The binder covers a patch of the target, a thioredoxin-like fold domain-containing protein, made up of a short helix and the loop that follows it. Two methionines, a leucine and an alanine give this surface a largely nonpolar character.

Target sequence: MKTFKVLGGGCRNCEMTAKAIAQAAKEAGVEIQLEKVTDMAEILGHGVMSTPGVVLDGQVVHAGGVPAPDQVRAWLDE

Starting binder, a 79-residue minibinder: PLSAAELFFERNIHRLLRRIERFAERHILGADDDDASDEQRRRRRRFFKRILRFLIRRIKDRDVRRRLRRILRDVEALQ

The two are predicted to dock like this:
Amino acid sequence: MKTFKVLGGGCRNCEMTAKAIAQAAKEAGVEIQLEKVTDMAEILGHGVMSTPGVVLDGQVVHAGGVPAPDQVRAWLDE
Amino acid sequence: PLSAAELFFERNIHRLLRRIERFAERHILGADDDDASDEQRRRRRRFFKRILRFLIRRIKDRDVRRRLRRILRDVEALQ
């Protein structure tokens, strides 16, 4: 089971990113854990300077802008 | 006592500062050639200022704080 963290606080793009990941997982029939992270110390601890950031199983895979749908699908297939 | 994240942060302060300075030069202050929209640039600046303010409040090293305050002043002057 994959664990996603969406890094960033209270922005539309962060919400869109979380929704896109959740929806893609539902469509793929894949069970995931998804957490929204707003704590600045935790965000900076991952080295992320632009939001939304995406962390997959502890690894930063995306920073800045809403990820494209095909990118999200690729993360689910890893 | 400091959390594990805060200890990592303090141990890596000079690496973090270098990353912040490079990010500012490439994406905030410089004549940057990426294709970011004006809205994306504004969001980038806003979040970057939040990062700077957060660090200035927490970093005890006077030289690092002074350098961060200088960057913040430069970013604010863009407005």

From the binder's first helix, I20 and F23 rest against target M49, while R19 hydrogen-bonds to the backbone of target G47. From its second helix, F47, R50, I51 and F54, together with L55, cover target M40, A41, L44 and the loop from M49 to T51.

All structures and binding effects here are computed, and would need testing in the laboratory. Each step modifies the baseline, the best design so far, and its substitutions carry forward only if they improve on it.

## Step 1: R44->M and F54->I

What do R44->M and F54->I do to affinity for the target?

Prediction: They lower it sharply. In the baseline, binder F54 lies across target M40, A41 and L44, while R44 only grazes target S50. The variant cannot be placed reliably on the target. Isoleucine may cover too little of the ring's patch, but the two effects cannot be separated.

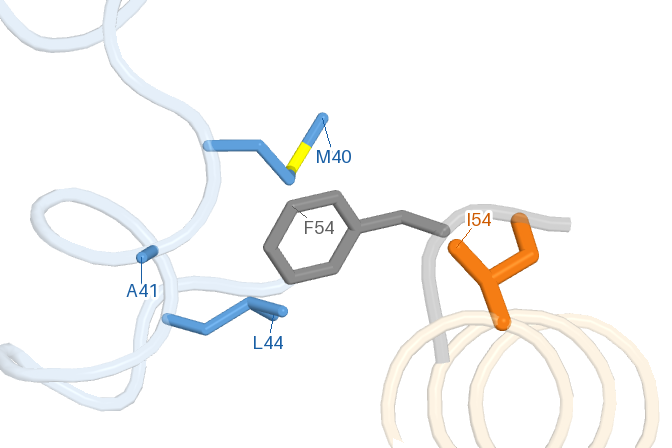
F54->I beside target M40, A41 and L44, with the old side chain in gray, the new one in orange and target residues in blue. Dashes in these pictures mark polar contacts in a single prediction; a bond that most other predictions lack is treated as absent in the text.

## Step 2: R44->K and F47->Y

Would R44->K with F47->Y be a step backward for this binder?

Prediction: Yes, binding worsens greatly. Binder F47 sits against target M40, M49, S50 and T51, and after the change no dependable binding mode emerges. Lysine preserves the charge at binder position 44, so suspicion falls on tyrosine's hydroxyl, which is costly to bury without a partner, though neither is tested alone.

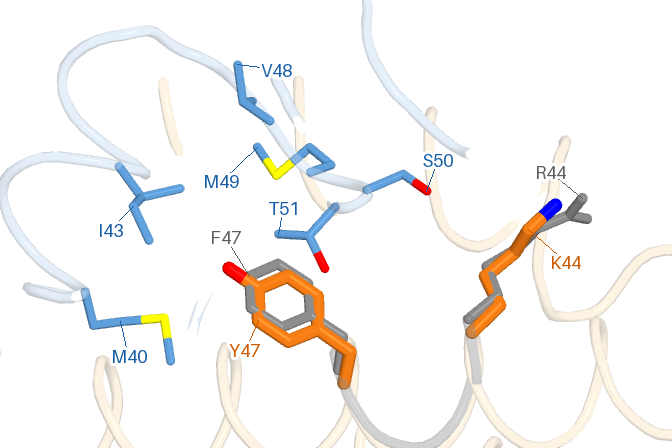
F47->Y and R44->K with target M40, M49, S50, T51 and their neighbours.

## Step 3: F23->G and F54->E

Is F23->G with F54->E neutral as far as binding goes?

Prediction: No, it is highly detrimental. The binder gives up one ring against target M49 and another against target M40, A41 and L44, and its placement becomes uncertain. Both plausibly matter: glycine has no side chain and tends to loosen helices, while glutamate brings charge to a nonpolar patch.

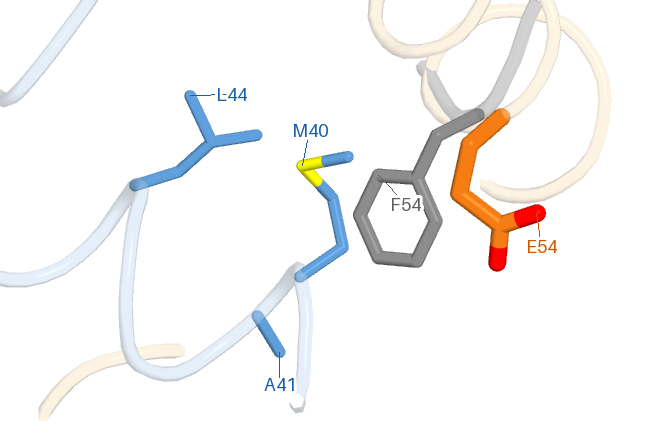
F54->E, with the variant laid onto the baseline's pose, near target M40, A41 and L44.

## Step 4: F23->Y and R50->F

Is F23->Y with R50->F an upgrade?

Prediction: No, a major downgrade. Binder F23 and R50 originally lean on target M49 and M40, respectively. Aromatic rings generally suit methionine, yet this pair yields no convincing complex, leaving no new contacts to show which substitution is at fault.

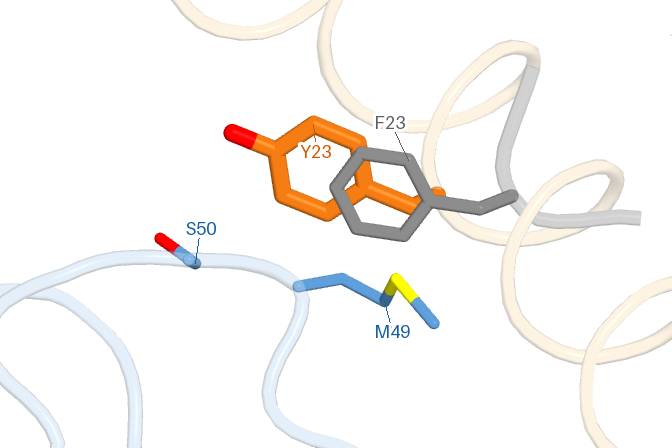
F23->Y next to target M49 and S50.

## Step 5: I51->V

Does I51->V give tighter, looser or the same binding?

Prediction: Looser. Binder I51 nestles against target L44 and M49, bridging the helix and the loop. With valine, the binder has no well-defined position. Valine is one carbon smaller, so it probably underfills this space.

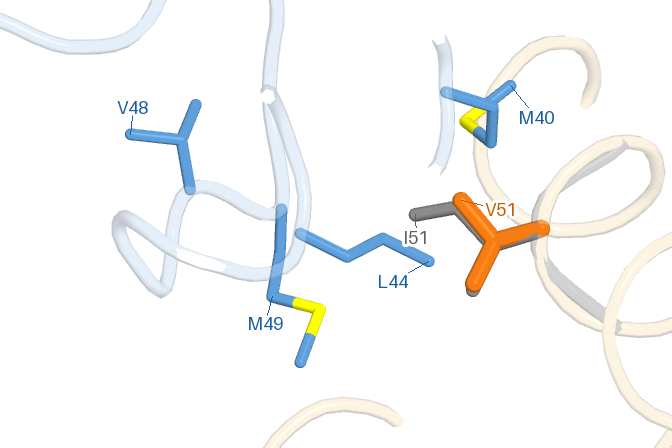
I51->V among target M40, L44, V48 and M49.

## Step 6: G30->P

How should the G30->P variant rank against the baseline?

Prediction: About level. Binder position 30 lies in a loop, where neither glycine nor proline makes lasting contact with the target. The loop appears to tolerate a stiffer residue without benefiting, and glycine stays.

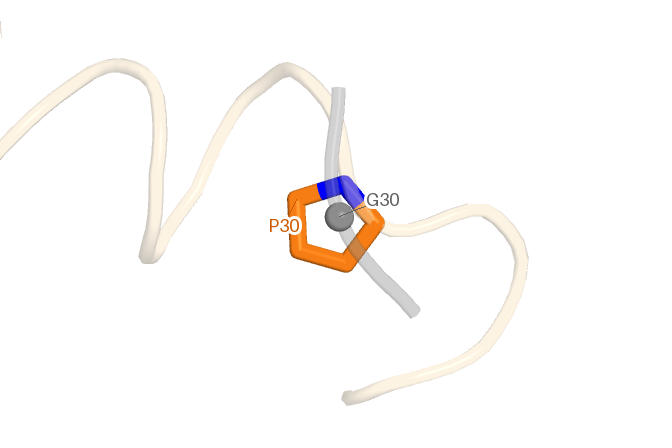
G30->P, with no target residue near enough to draw.

## Step 7: I51->L

What does I51->L do to affinity?

Prediction: It lowers it. The fit of binder I51 against target L44 and M49 again gives way to an uncertain arrangement. Leucine matches isoleucine in size but branches differently, so together with the valine result, this suggests that shape matters as well as volume.

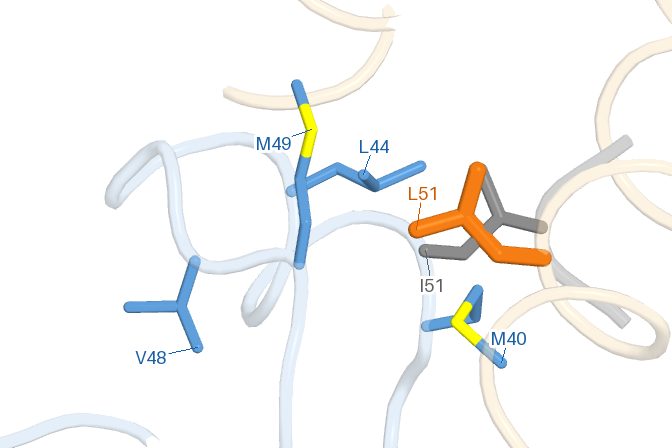
I51->L among target M40, L44, V48 and M49.

## Step 8: I20->K and R43->Y

Would I20->K with R43->Y set this binder back?

Prediction: Yes, binding worsens severely. Binder I20 presses on target M49, whereas R43 merely brushes target N13. The variant has no trustworthy pose. A charge beside the target's methionine is the likelier problem, although the tyrosine may contribute.

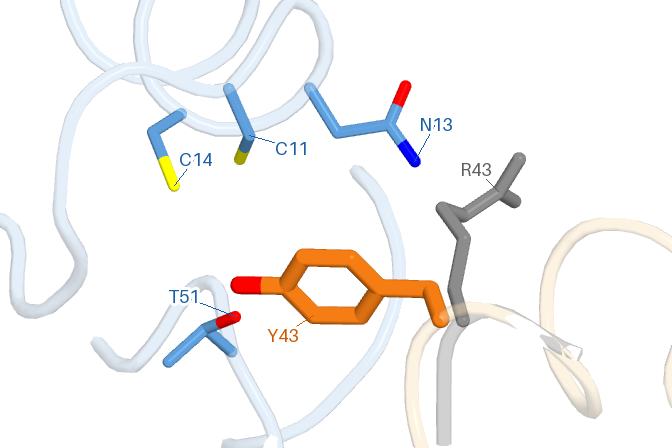
R43->Y, with the variant laid onto the baseline's pose, near target C11, N13, C14 and T51.

## Step 9: L16->V and R44->A

Is L16->V with R44->A a neutral change?

Prediction: No, it is strongly detrimental. Binder L16 and R44 only skim target M49 and S50, respectively, yet the variant cannot be positioned with confidence. Such light contacts do not explain the loss. One possibility is that valine, a poorer helix former, unsettles the binder itself.

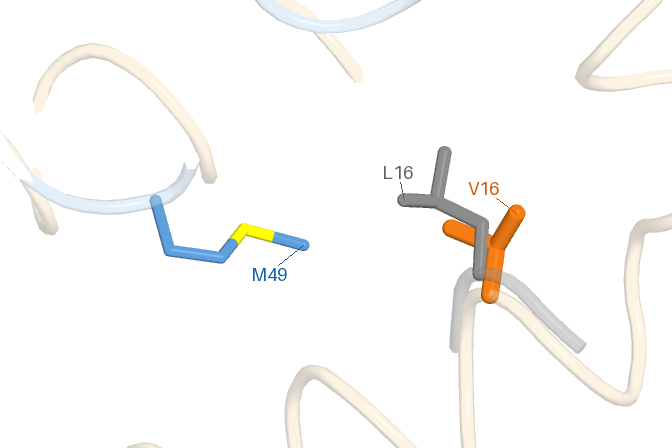
L16->V near target M49.

## Step 10: D38->P

Is D38->P an upgrade?

Prediction: No, more of a sidegrade. Position 38, in the binder's second helix, has no persistent target contact with either residue. Elsewhere, binder R19 stops packing against target G47 at no evident cost. The proline is not kept.

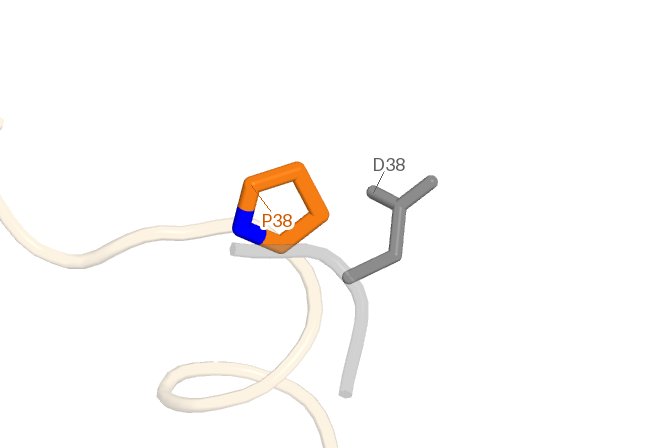
D38->P, with no target residue within drawing range.

## Step 11: R19->K

What is the verdict on R19->K: tighter, looser or the same?

Prediction: About the same. Binder R19 lies against target G47 and hydrogen-bonds to its backbone, while lysine only just reaches target M49. That bond seems to add little, perhaps because water can replace it. The starting design remains the baseline.

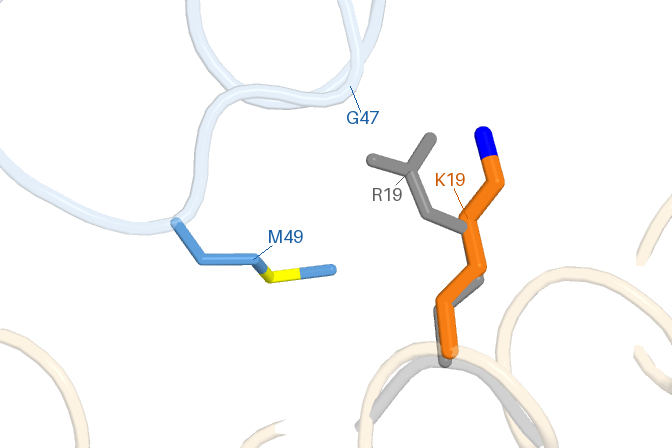
R19->K beside target G47 and M49.

## Step 12: F9->V and Q40->E

Where does the variant with F9->V and Q40->E rank against the baseline?

Prediction: Far above it, and both substitutions carry forward. Binder F9 hardly meets target L44, but V9 settles against target A41, as does binder A5. A smaller side chain may let the first helix sit closer. Binder position 40 makes no regular target contact before or after, though glutamate could help by pairing with nearby binder arginines, so the credit belongs to the pair.

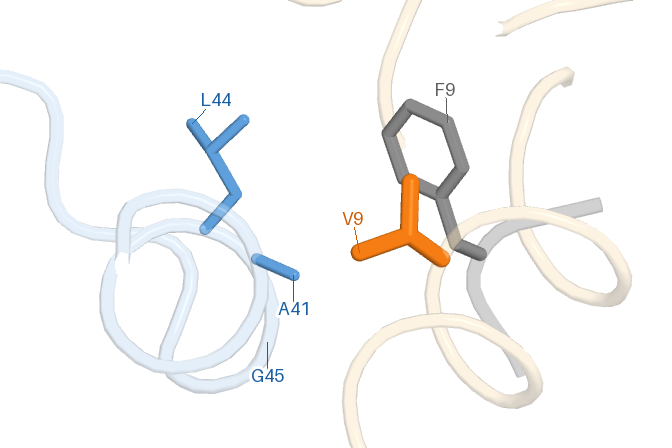
F9->V with target A41, L44 and G45.

## Step 13: F8->L and R50->I

What happens to affinity with F8->L and R50->I?

Prediction: It falls steeply. Binder F8 rests on target G45, a contact leucine fails to hold, and I50 scarcely reaches target M40, where R50 packs. The binder shifts: its P1, L2 and L7 pick up target H46, G45 and L44, while its A5 loses target A41 and E42 and its E6 loses target A41. Both replacements may be too short to support the earlier arrangement.

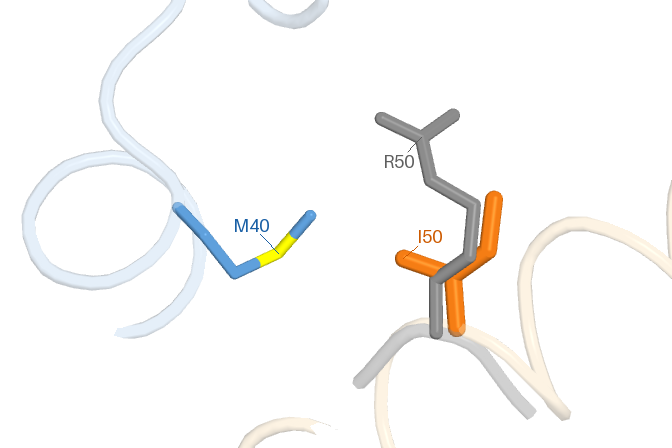
R50->I beside target M40.

## Step 14: F23->L and R50->G

Would F23->L with R50->G be a step backward?

Prediction: Yes, a large one. Binder F23 and R50 cover target M49 and M40 in the baseline, and without them no clear binding mode appears. As in step 4, replacing both is costly, here perhaps through reduced coverage and a helix weakened by glycine.

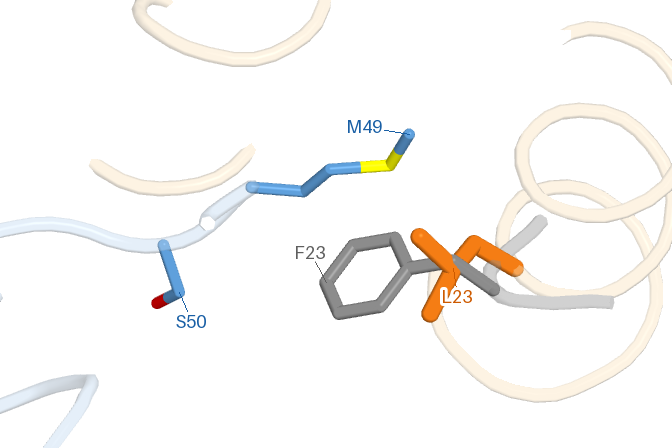
F23->L next to target M49 and S50.

## Step 15: R15->T and K49->M

Is R15->T with K49->M neutral for binding?

Prediction: No, it is beneficial, and both join the baseline. Neither binder position steadily touches the target before or after, although binder I51 gains contact with target M40. The effect seems indirect: removing two positive charges from an arginine-rich binder may ease internal repulsion and adjust its helices.

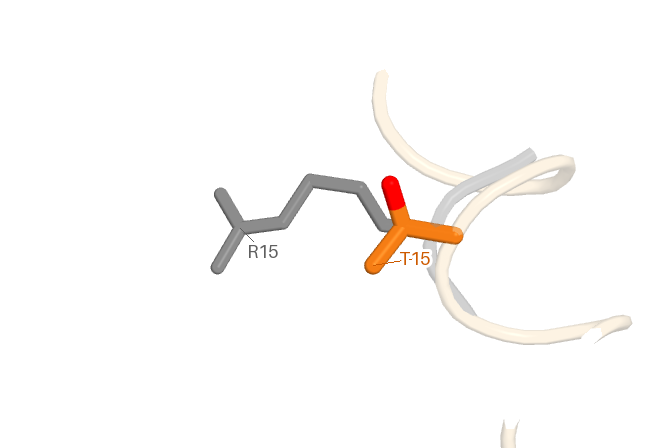
R15->T, with no target residue close enough to show.

## Step 16: F47->Y and I51->V

Is F47->Y with I51->V an upgrade?

Prediction: No, a steep downgrade. Binder Y47 retains the contacts with target M40, M49, S50 and T51. Binder V51 still meets target M40 and L44 but loses target M49, which supports the underfilling proposed in step 5. The tyrosine hydroxyl may add its own penalty.

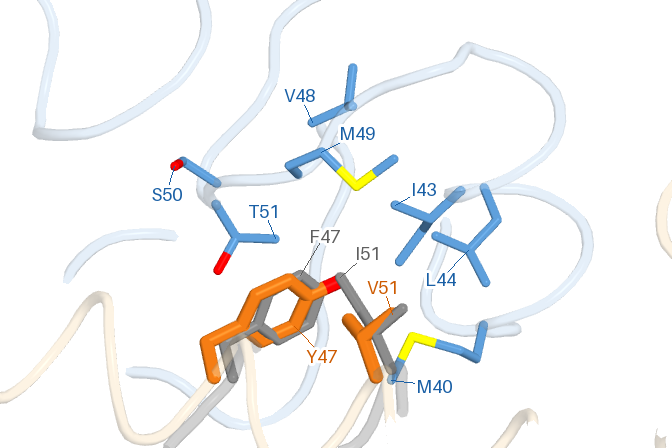
F47->Y and I51->V with target M40, L44, M49, S50, T51 and their neighbours.

## Step 17: F54->W

Does F54->W make binding tighter, looser or the same?

Prediction: Tighter, and the tryptophan carries forward. Binder W54 lies on target M40, A41 and L44, just as phenylalanine does. Since the partners are unchanged, the gain probably comes from the broader ring covering this nonpolar patch more fully.

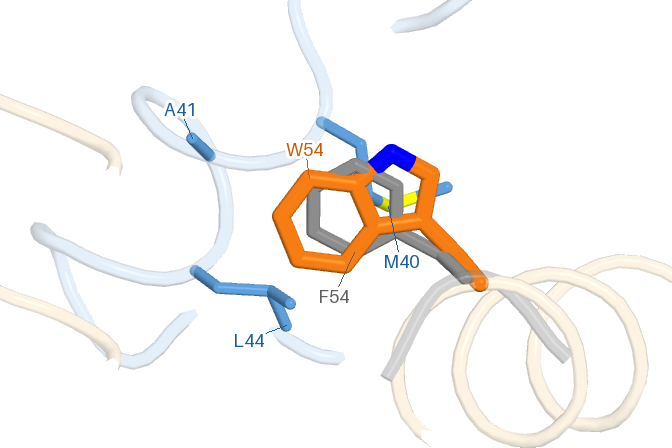
F54->W against target M40, A41 and L44.

## Step 18: L16->E

How does the L16->E variant rank against the baseline?

Prediction: Below it. Binder L16 now packs against target L44, whereas glutamate makes only glancing contact with target L44 and M49. A carboxylate prefers water, so it is probably a poor partner for these oily side chains.

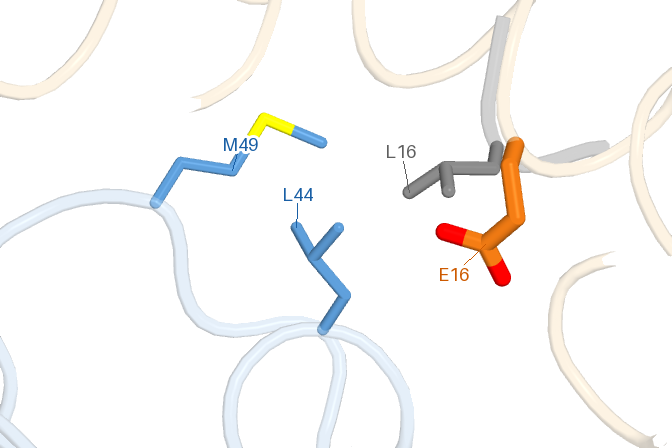
L16->E near target L44 and M49.

## Step 19: A5->L and R43->K

What do A5->L and R43->K do to affinity?

Prediction: They lower it greatly. Binder L5 keeps alanine's contacts with target A41 and E42, and K43, like arginine, only brushes target N13. However, binder L16 loses its packing on target L44. The bulkier leucine may prop the first helix away, though its effect is not isolated.

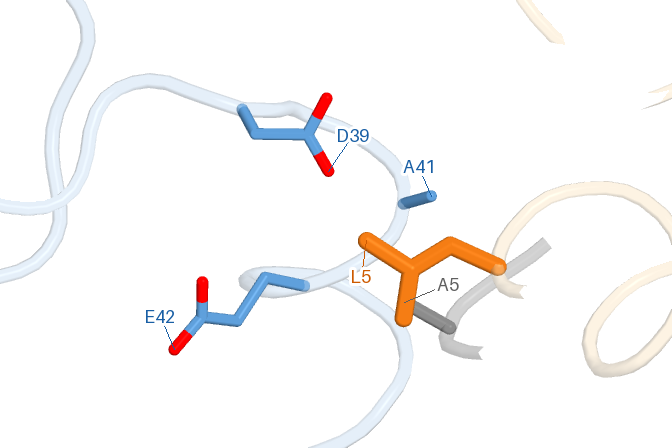
A5->L beside target D39, A41 and E42.

## What this target wants from a binder

The best design comes from step 17. It carries F9->V, R15->T, Q40->E, K49->M and F54->W, and is predicted to bind far better than the start, with a confidently modelled interface.

Final sequence: PLSAAELFVERNIHTLLRRIERFAERHILGADDDDASDEERRRRRRFFMRILRWLIRRIKDRDVRRRLRRILRDVEALQ

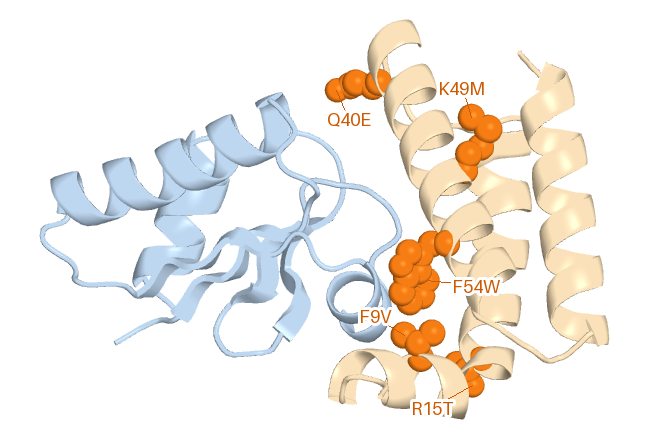
The whole final complex, with the target in pale blue, the binder in pale orange and the side chains that differ from the start as orange spheres.

The predictions favor a closely fitted nonpolar face over target M40, L44 and M49. On the binder's second helix, that means tryptophan at 54 and isoleucine at 51, both supported by single substitutions, alongside F47, L55 and the long side chain of R50. On its first helix, they favor nonpolar L16 against target L44, with I20 and F23 over target M49. Small binder residues at 5 and 9 appear to suit target A41, while binder F8 covers target G45. Most of these preferences rest on paired substitutions and are less certain, and binder L55 is never varied.

The predictions argue against putting charge on the nonpolar contacts, shrinking or reshaping binder I51 and, more tentatively, adding hydroxyls at binder positions 23 and 47 or bulk at 5. Binder R43 and R44 deserve caution despite their faint contacts, since every pair that alters either fares much worse. The hydrogen bond from binder R19 looks dispensable, while positions away from the interface can still improve predicted binding.